Researcher: One glutamate stands out at this site, a charge on a strand surrounded by largely nonpolar side chains. It belongs to the REDY-like protein HapK from Pseudomonadota, and the binder is a nanobody.

The target sequence is: MTTVIVLFNLKPGVSVADYERFARETDLPIVNKLPSVNHFEVLRSTGLLGGGNAPFQYIEILRLKSLEALGNDVSSDTMKRVAAEFRKLADNPQFILTESVGAQQ

The starting nanobody is: EVQLVESGGGLVQPGGSLRLSCTASGMISNINRMGWYRQAPGNQRELAATIGRYGPPKYADSVKGRFTISRDKNTVYLQMNSLKPEDTAVYYCHLKNRGLYMPPEDYWGQGTQVTVSS

Backbone model:
Amino acid sequence: MTTVIVLFNLKPGVSVADYERFARETDLPIVNKLPSVNHFEVLRSTGLLGGGNAPFQYIEILRLKSLEALGNDVSSDTMKRVAAEFRKLADNPQFILTESVGAQQ
Amino acid sequence: EVQLVESGGGLVQPGGSLRLSCTASGMISNINRMGWYRQAPGNQRELAATIGRYGPPKYADSVKGRFTISRDKNTVYLQMNSLKPEDTAVYYCHLKNRGLYMPPEDYWGQGTQVTVSS
């Protein structure tokens, strides 16, 4: 099972309120309904545990059935529109592919 | 920028075989699709074969059973067997870059000539 971690800050001039409205009303509902997606959540950073600012404002966790299934889902017109809106809000997001280090993979 | 480097074209007799290869480099997603399109003189460019990183390949009806597409990471191969004069065309490597939150992107190679004649 593949988990994609997305790390980003908002573009200059983008308000937290506008981004989080998009996340709550568009990104989360649509992406969580994709056939390839087992779980999708968006996290806002509140700082480092030891104090100080986190390196990224937002972290997304996307747990997938498979990368190929995601590829099919992102080709839809609906996901193209979601992607276009996300790109207006997020500054140079980074996408990290991960696998569980746990014993039961 | 994604770049595609093709090789393997040439002249072959009917019934012969050729193997095309294409290597993609640059900012390539892990869920892209690669493949081959072909264009004969006077015709529109048409799909011959396509393959993702995972899952089964897809073929045009006109090449099923004769062509086999395969893939190793960012290099795609087209094994063309039982070639016919009708297979004469410029063959273009194609990459469709896909990803979460990515704009759709299509990349094309420069093309390689395949000629099937006596």

How do they meet?

Modeller: Numbering sequentially along each chain, that glutamate is target E60, which binder Y101 reaches from CDR3. CDR1 and CDR2 lie against the helix bearing target L67 and E68. All structures and binding effects here are computational estimates, and confirming them would take experiments.

Researcher: The first round mutates the binder with I31→S/Y101→M. I31 rests on target L67, L70 and G71. Y101 hydrogen-bonds to target D27 and E60, packs against A83, F86 and F95, and bonds to R87 through its backbone. What happens?

Modeller: The pair is predicted to be strongly deleterious, and no reliable complex emerges. Serine gives up nonpolar bulk and methionine lacks the hydroxyl, so either could be responsible. The starting sequence remains the working design.

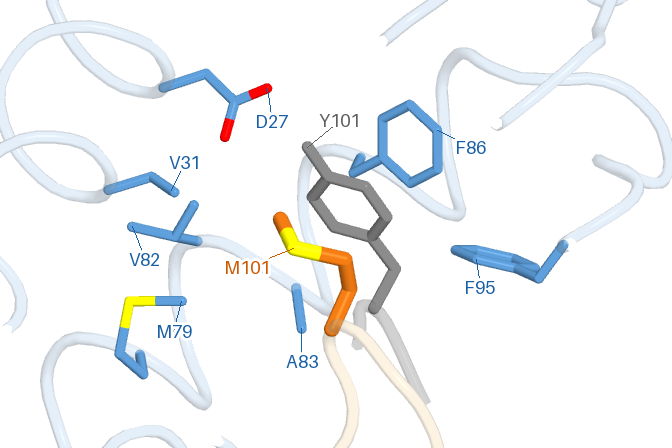
Binder Y101→M is shown near target D27, F86 and F95, with the old side chain gray, the new one orange and target residues blue. Each close-up shows one of several predicted models, with close polar atoms joined by dashes; the discussion ignores those that don't recur across predictions.

Researcher: What about I31→P/P103→S? Besides I31 on its helix, this involves P103, which lies against target R87.

Modeller: A large deleterious effect is predicted, with the binder's placement uncertain. Proline may distort CDR1, or serine may loosen CDR3. Neither is kept.

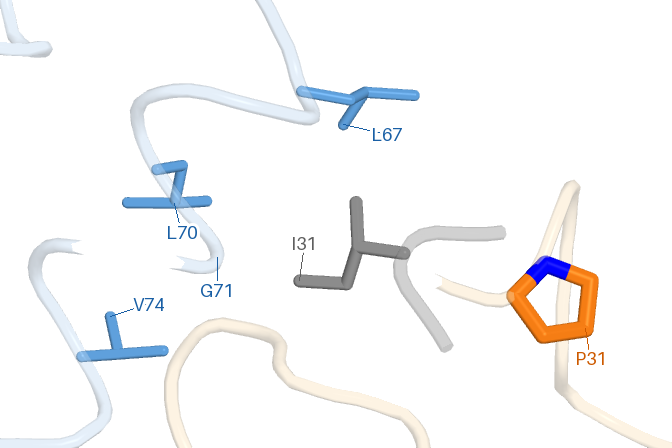
Binder I31→P is shown with target L67, L70, G71 and V74.

Researcher: Next is N30→Y/Y54→F. N30 touches target L97, and Y54 touches target L67 and E68.

Modeller: This is predicted to be neutral, so the working design stays. Y30 reaches both L67 and L97, while F54 retains only E68. A gain and a loss may cancel, or both positions may simply be tolerant.

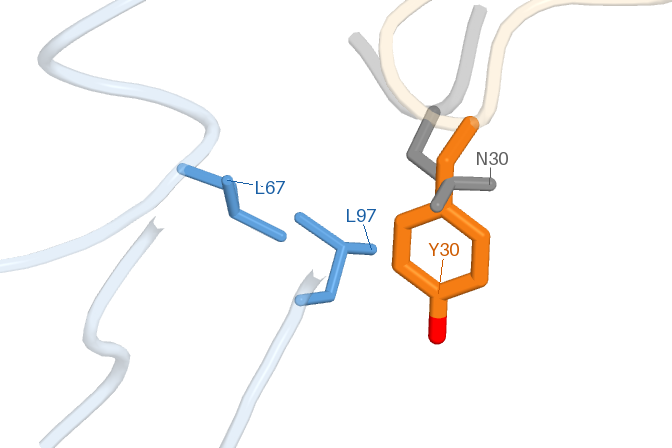
Binder N30→Y is shown with target L67 and L97.

Researcher: And G55→M/P103→R? G55 only grazes target E68, and P103 has its contact with target R87.

Modeller: The prediction is deleterious, and both are dropped. M55 settles against E68, but R103 brings a positive charge close to R87. Repulsion is a plausible cause, though losing the flexible glycine could also matter.

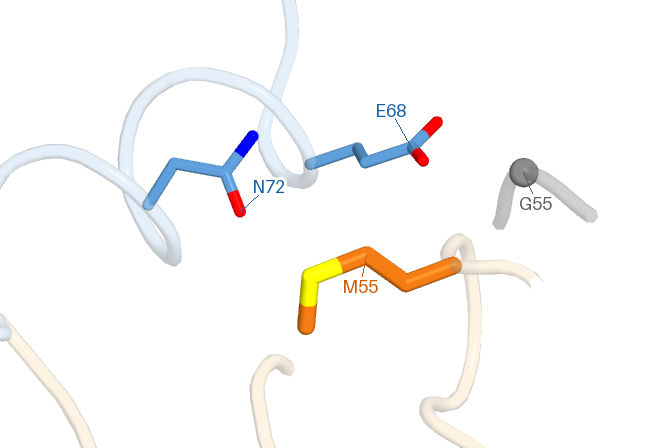
Binder G55→M is shown with target E68 and N72.

Researcher: Y101→R/P103→D replaces the tyrosine bonded to target D27 and E60, and the proline beside target R87. How does it fare?

Modeller: It comes out neutral in the prediction and is not adopted. R101 forms salt bridges with D27 and E60, still packs against F86 and F95, and keeps the backbone bond to R87. D103 pairs with R87. Binder R33 and R98 gain salt bridges to target E68, which binder Y54 leaves, and R98 bonds to target N72. Arginine may stand in for tyrosine because it also carries a hydrogen-bond donor on a long side chain, although D103 could be masking a cost.

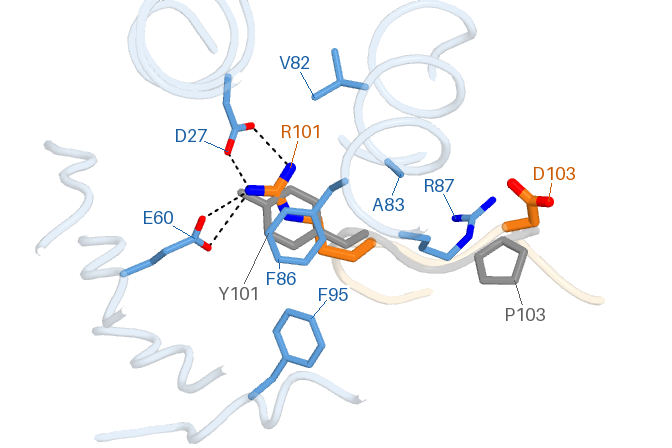
Binder Y101→R/P103→D is shown with target D27, E60, F86, R87 and F95.

Researcher: Consider R98→Y/Y101→N. R98 lies on target G71 and hydrogen-bonds to its backbone, while Y101 reaches the two target acids.

Modeller: Together they are predicted to be severely deleterious, leaving no trustworthy pose, and are discarded. Asparagine is probably too short to replace Y101, and tyrosine may not reproduce R98's bond.

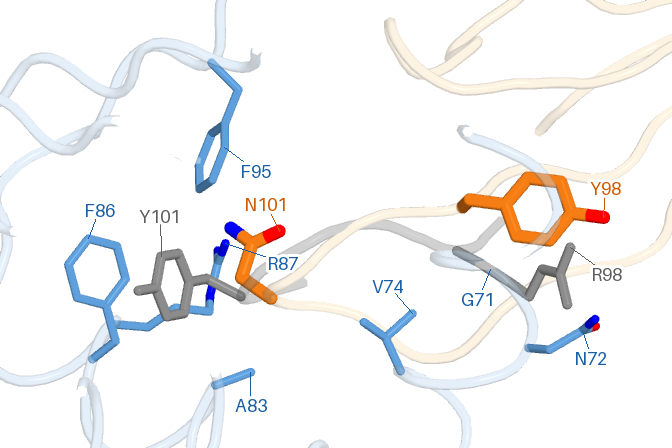
Binder R98→Y/Y101→N is shown with target G71, N72, F86 and F95.

Researcher: What of P103→A/P104→R? P103 meets target R87, and P104 just brushes target K80.

Modeller: The predicted effect is neutral, so neither is carried forward. A103 still touches R87, and R104 finds no lasting partner. Binder R98 trades its bond to target G71 for links to E68 and N72. Neither proline ring seems essential.

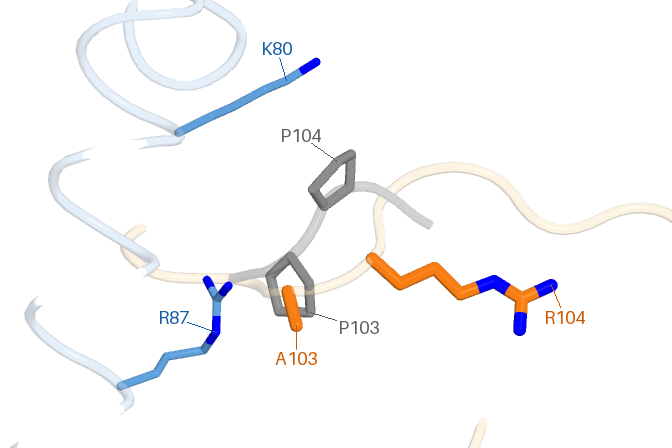
Binder P103→A/P104→R is shown with target K80 and R87.

Researcher: Now take I31→Y alone, at the position covering target L67, L70 and G71.

Modeller: That is predicted to be deleterious, and isoleucine stays. Y31 keeps only L67. Although binder R98 gains a bond to target N72, binder Y54 loses target E68 and binder L100 loses target F95. The ring seems too large to sit against the helix without shifting the other loops.

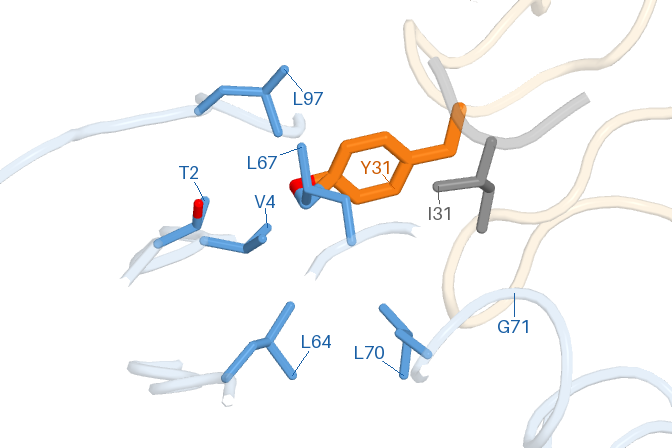
Binder I31→Y is shown with target L64, L67, L70, G71 and L97.

Researcher: How about Y54→K/Y101→W? Y54 sits on target L67 and E68, and Y101 between the target's acids and phenylalanines.

Modeller: A strongly deleterious result is predicted, without a dependable docking, so both are set aside. Tryptophan is broader than tyrosine and holds its donor elsewhere, which may not suit this pocket. The lysine's share is unknown.

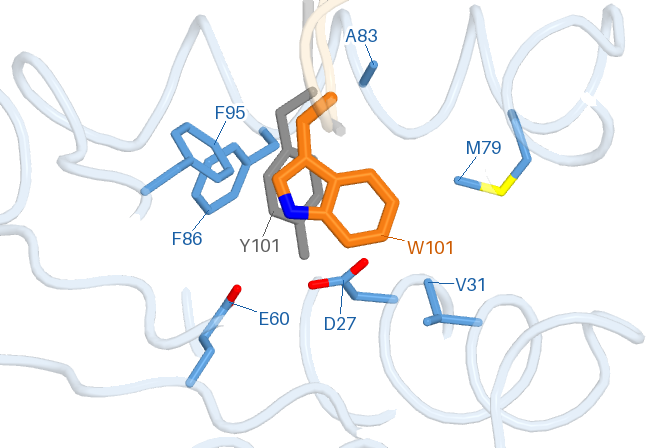
Binder Y101→W is shown with target D27, E60, F86 and F95.

Researcher: G55→N/R98→S changes the glycine skimming target E68 and the arginine bonded to target G71. What is expected?

Modeller: A deleterious effect, so the working design is unchanged. N55 still only skims E68, and S98 has no stable contact. The likelier cause is that serine cannot reach the helix as arginine does.

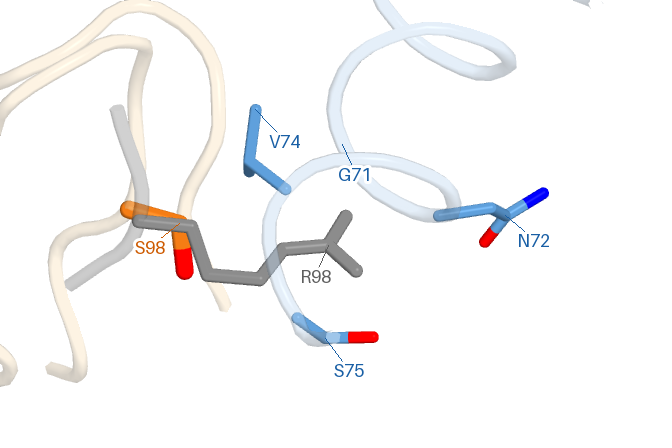
Binder R98→S is shown with target G71, N72, V74 and S75.

Researcher: Then comes P103→E by itself, replacing the proline against target R87.

Modeller: This mutation is predicted to be beneficial and enters the working design. E103 makes only glancing contact with R87. Elsewhere, binder R33 and R98 form salt bridges to target E68, R98 bonds to target N72, and binder Y54 leaves E68. A negative charge near R87 may help, but the same distant changes appeared in the neutral Y101→R/P103→D round, so the contacts do not fully explain the gain.

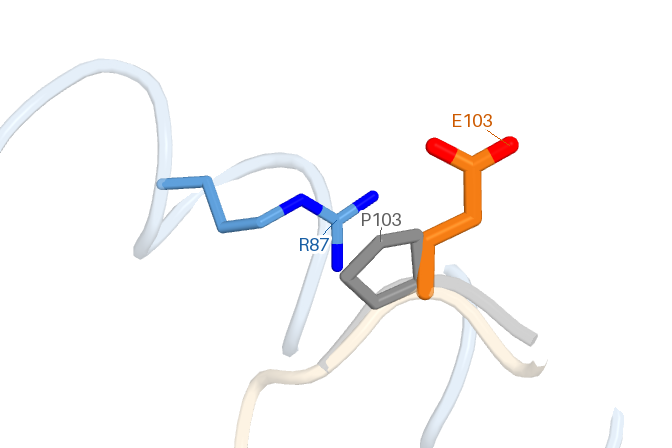
Binder P103→E is shown with target R87.

Researcher: On that background, what does N30→S/Y101→D do? N30 touches target L97, and Y101 bonds to target D27 and E60.

Modeller: It is predicted to be highly deleterious, with no credible pose, and is not retained. Aspartate would bring a negative charge toward two target acids while giving up the ring. That seems more serious than the serine, though they are not separated.

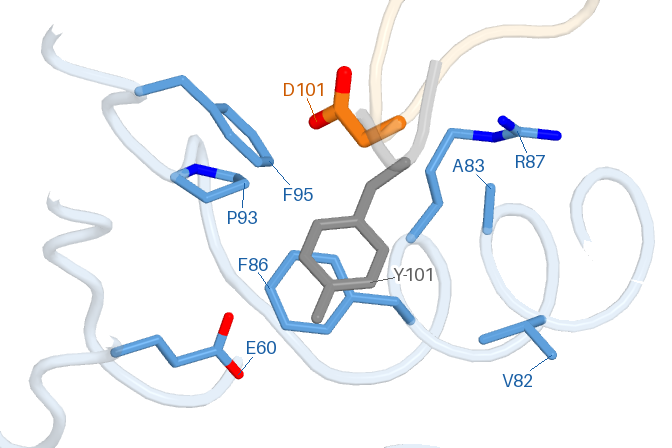
Binder Y101→D is shown with target E60, F86, R87 and F95.

Researcher: And R33→D/Y101→F? R33 now pairs with target E68, and Y101's hydroxyl serves target D27 and E60.

Modeller: The prediction is strongly deleterious, the binding position is unresolved, and both are dropped. Phenylalanine keeps the ring but offers the acids no donor, while D33 could repel E68. This pair therefore cannot establish the hydroxyl's worth.

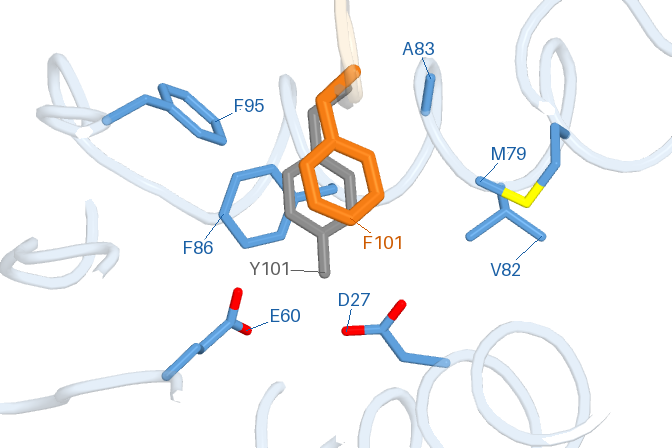
Binder Y101→F is shown with target D27, E60, F86 and F95.

Researcher: Next, Y54→E/L100→P. Y54 currently contacts target L67, and L100 contacts target F95.

Modeller: These are predicted to be very deleterious and go no further. E54 merely brushes target S66 and E68. P100 touches target L70 and F95, while binder I31 loses target G71. An acid beside E68 may be unfavorable, and proline may constrain CDR3 badly despite its contacts.

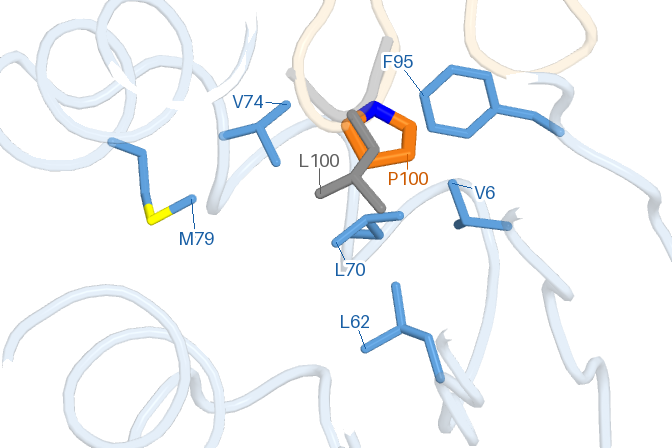
Binder L100→P is shown with target V6, L62, L70, M79 and F95.

Researcher: What about I31→L, again against target L67, L70 and G71?

Modeller: Neutral is the prediction, and I31 stays. Leucine covers the same residues. Binder Y54 regains target E68, and binder R98 loses its bond to target N72. Set beside the tyrosine result, this suggests a preference for a medium aliphatic side chain.

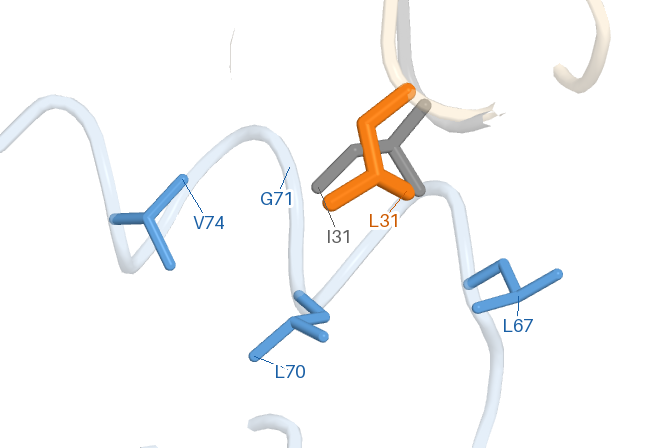
Binder I31→L is shown with target L67, L70, G71 and V74.

Researcher: G99→D/Y101→A alters a glycine in faint contact with target V74, plus the tyrosine reaching target D27 and E60. What follows?

Modeller: A large deleterious change is predicted, with no convincing complex, so neither is kept. Alanine removes both the ring and the donor, and aspartate puts a charge near nonpolar V74. Either could contribute.

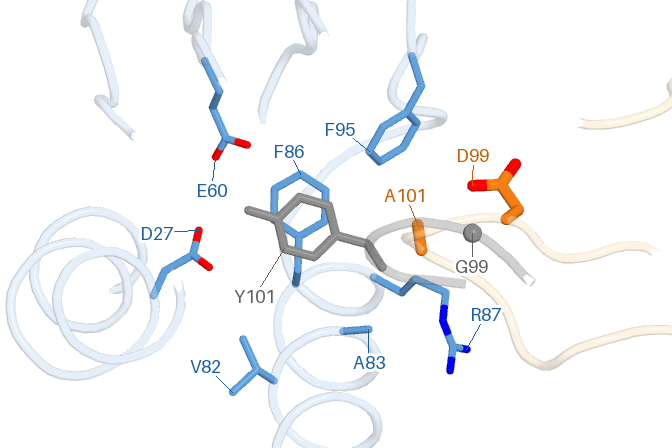
Binder G99→D/Y101→A is shown with target D27, E60, F86, R87 and F95.

Researcher: And G99→Y/L100→F? G99 grazes target V74, and L100 rests on target F95.

Modeller: The pair is predicted to be beneficial, and both join E103 in the working design. Y99 still only grazes V74, but F100 packs among target V6, V31, L62, M79 and F95. Binder M102 gains packing against target R87 and F95, and binder E103 closes on R87. Binder I31, Y54 and P104 lose target L70, L67 and K80, respectively. Filling that hydrophobic pocket is the likely reason, although F100 is never examined without Y99.

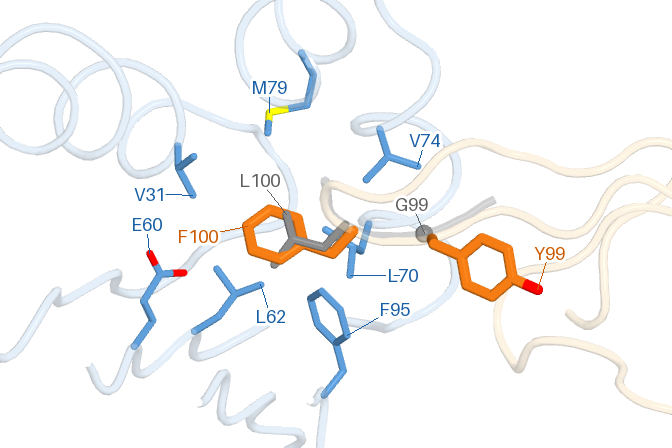
Binder G99→Y/L100→F is shown with target V31, L62, V74, M79 and F95.

Researcher: How does R33→H/E103→L do? By now R33 only brushes target N72, while E103 packs against target R87 and forms a salt bridge with it.

Modeller: It is predicted to be strongly deleterious, so R33 and E103 remain. H33 has no persistent contact, and L103 touches R87 without the charge pairing. The lost salt bridge probably matters, but a cost from histidine cannot be excluded.

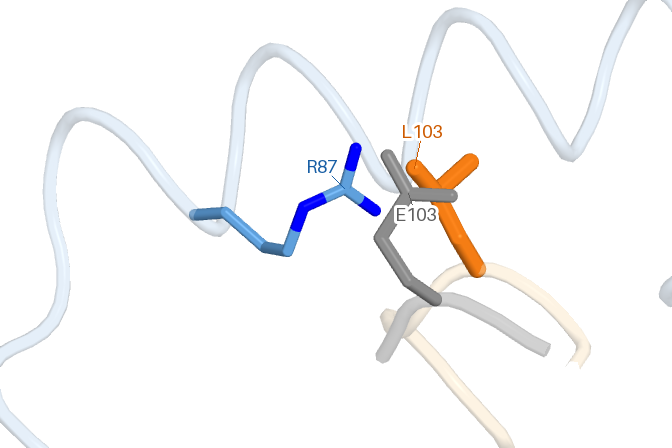
Binder E103→L is shown with target R87.

Researcher: What about N30→R/G52→T? N30 lies on target L97, and G52 has no regular contact with the target.

Modeller: A beneficial effect is predicted, and both are adopted. R30 still lies on L97, while T52 packs against target E68 and hydrogen-bonds to it. Threonine's hydroxyl suits that carboxylate and may explain the gain, though arginine could contribute.

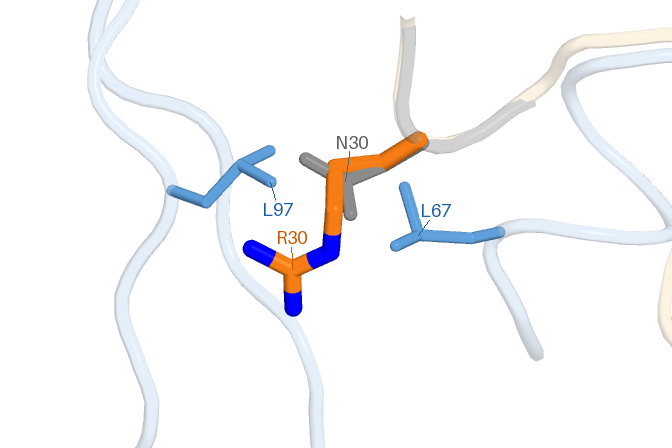
Binder N30→R is shown with target L67 and L97.

Researcher: Which design is best overall?

Modeller: This latest one, carrying N30→R/G52→T/G99→Y/L100→F/P103→E. It is predicted to bind far better than the start, and its interface is modelled with confidence.

Its sequence is: EVQLVESGGGLVQPGGSLRLSCTASGMISRINRMGWYRQAPGNQRELAATITRYGPPKYADSVKGRFTISRDKNTVYLQMNSLKPEDTAVYYCHLKNRYFYMEPEDYWGQGTQVTVSS

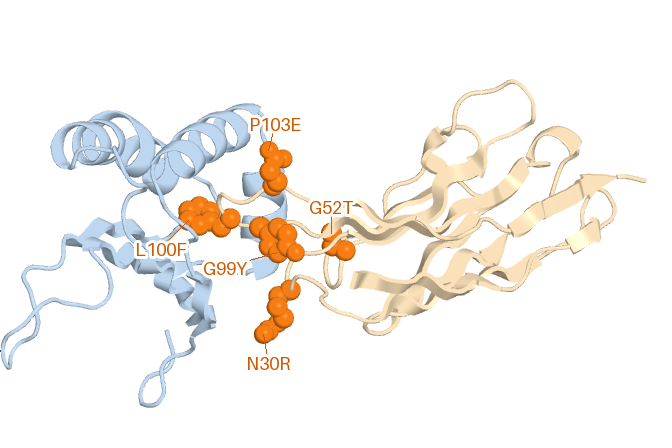
The whole final complex is shown with the target pale blue, the binder pale orange and the side chains that differ from the start as orange spheres.

Researcher: So what does this target want from a binder?

Modeller: The predictions favor an interface centered on CDR3. Binder position 101 appears to need a long side chain that donates hydrogen bonds to target D27 and E60 while packing against F86 and F95. Tyrosine does this, and arginine is the only replacement seen in a neutral design, though every substitution there comes with another mutation. At binder 100, phenylalanine is favored for the pocket formed by target V6, V31, L62, L70, M79 and F95. Binder M102 covers target R87, P93 and F95, and glutamate at binder 103 complements R87.

Along the target helix, the predictions favor isoleucine or leucine at binder 31 against L67, L70 and G71, and arginine at binder 98 to bond with G71 and S75. They also favor the design in which binder T52 and the backbone of G55 bond to target E68.

They argue against tyrosine at binder 31 and, less certainly because the mutations are paired, against a positive charge near target R87, acids facing target D27, E60 or E68, proline at binder 31 or 100, and short side chains at binder 98 or 101.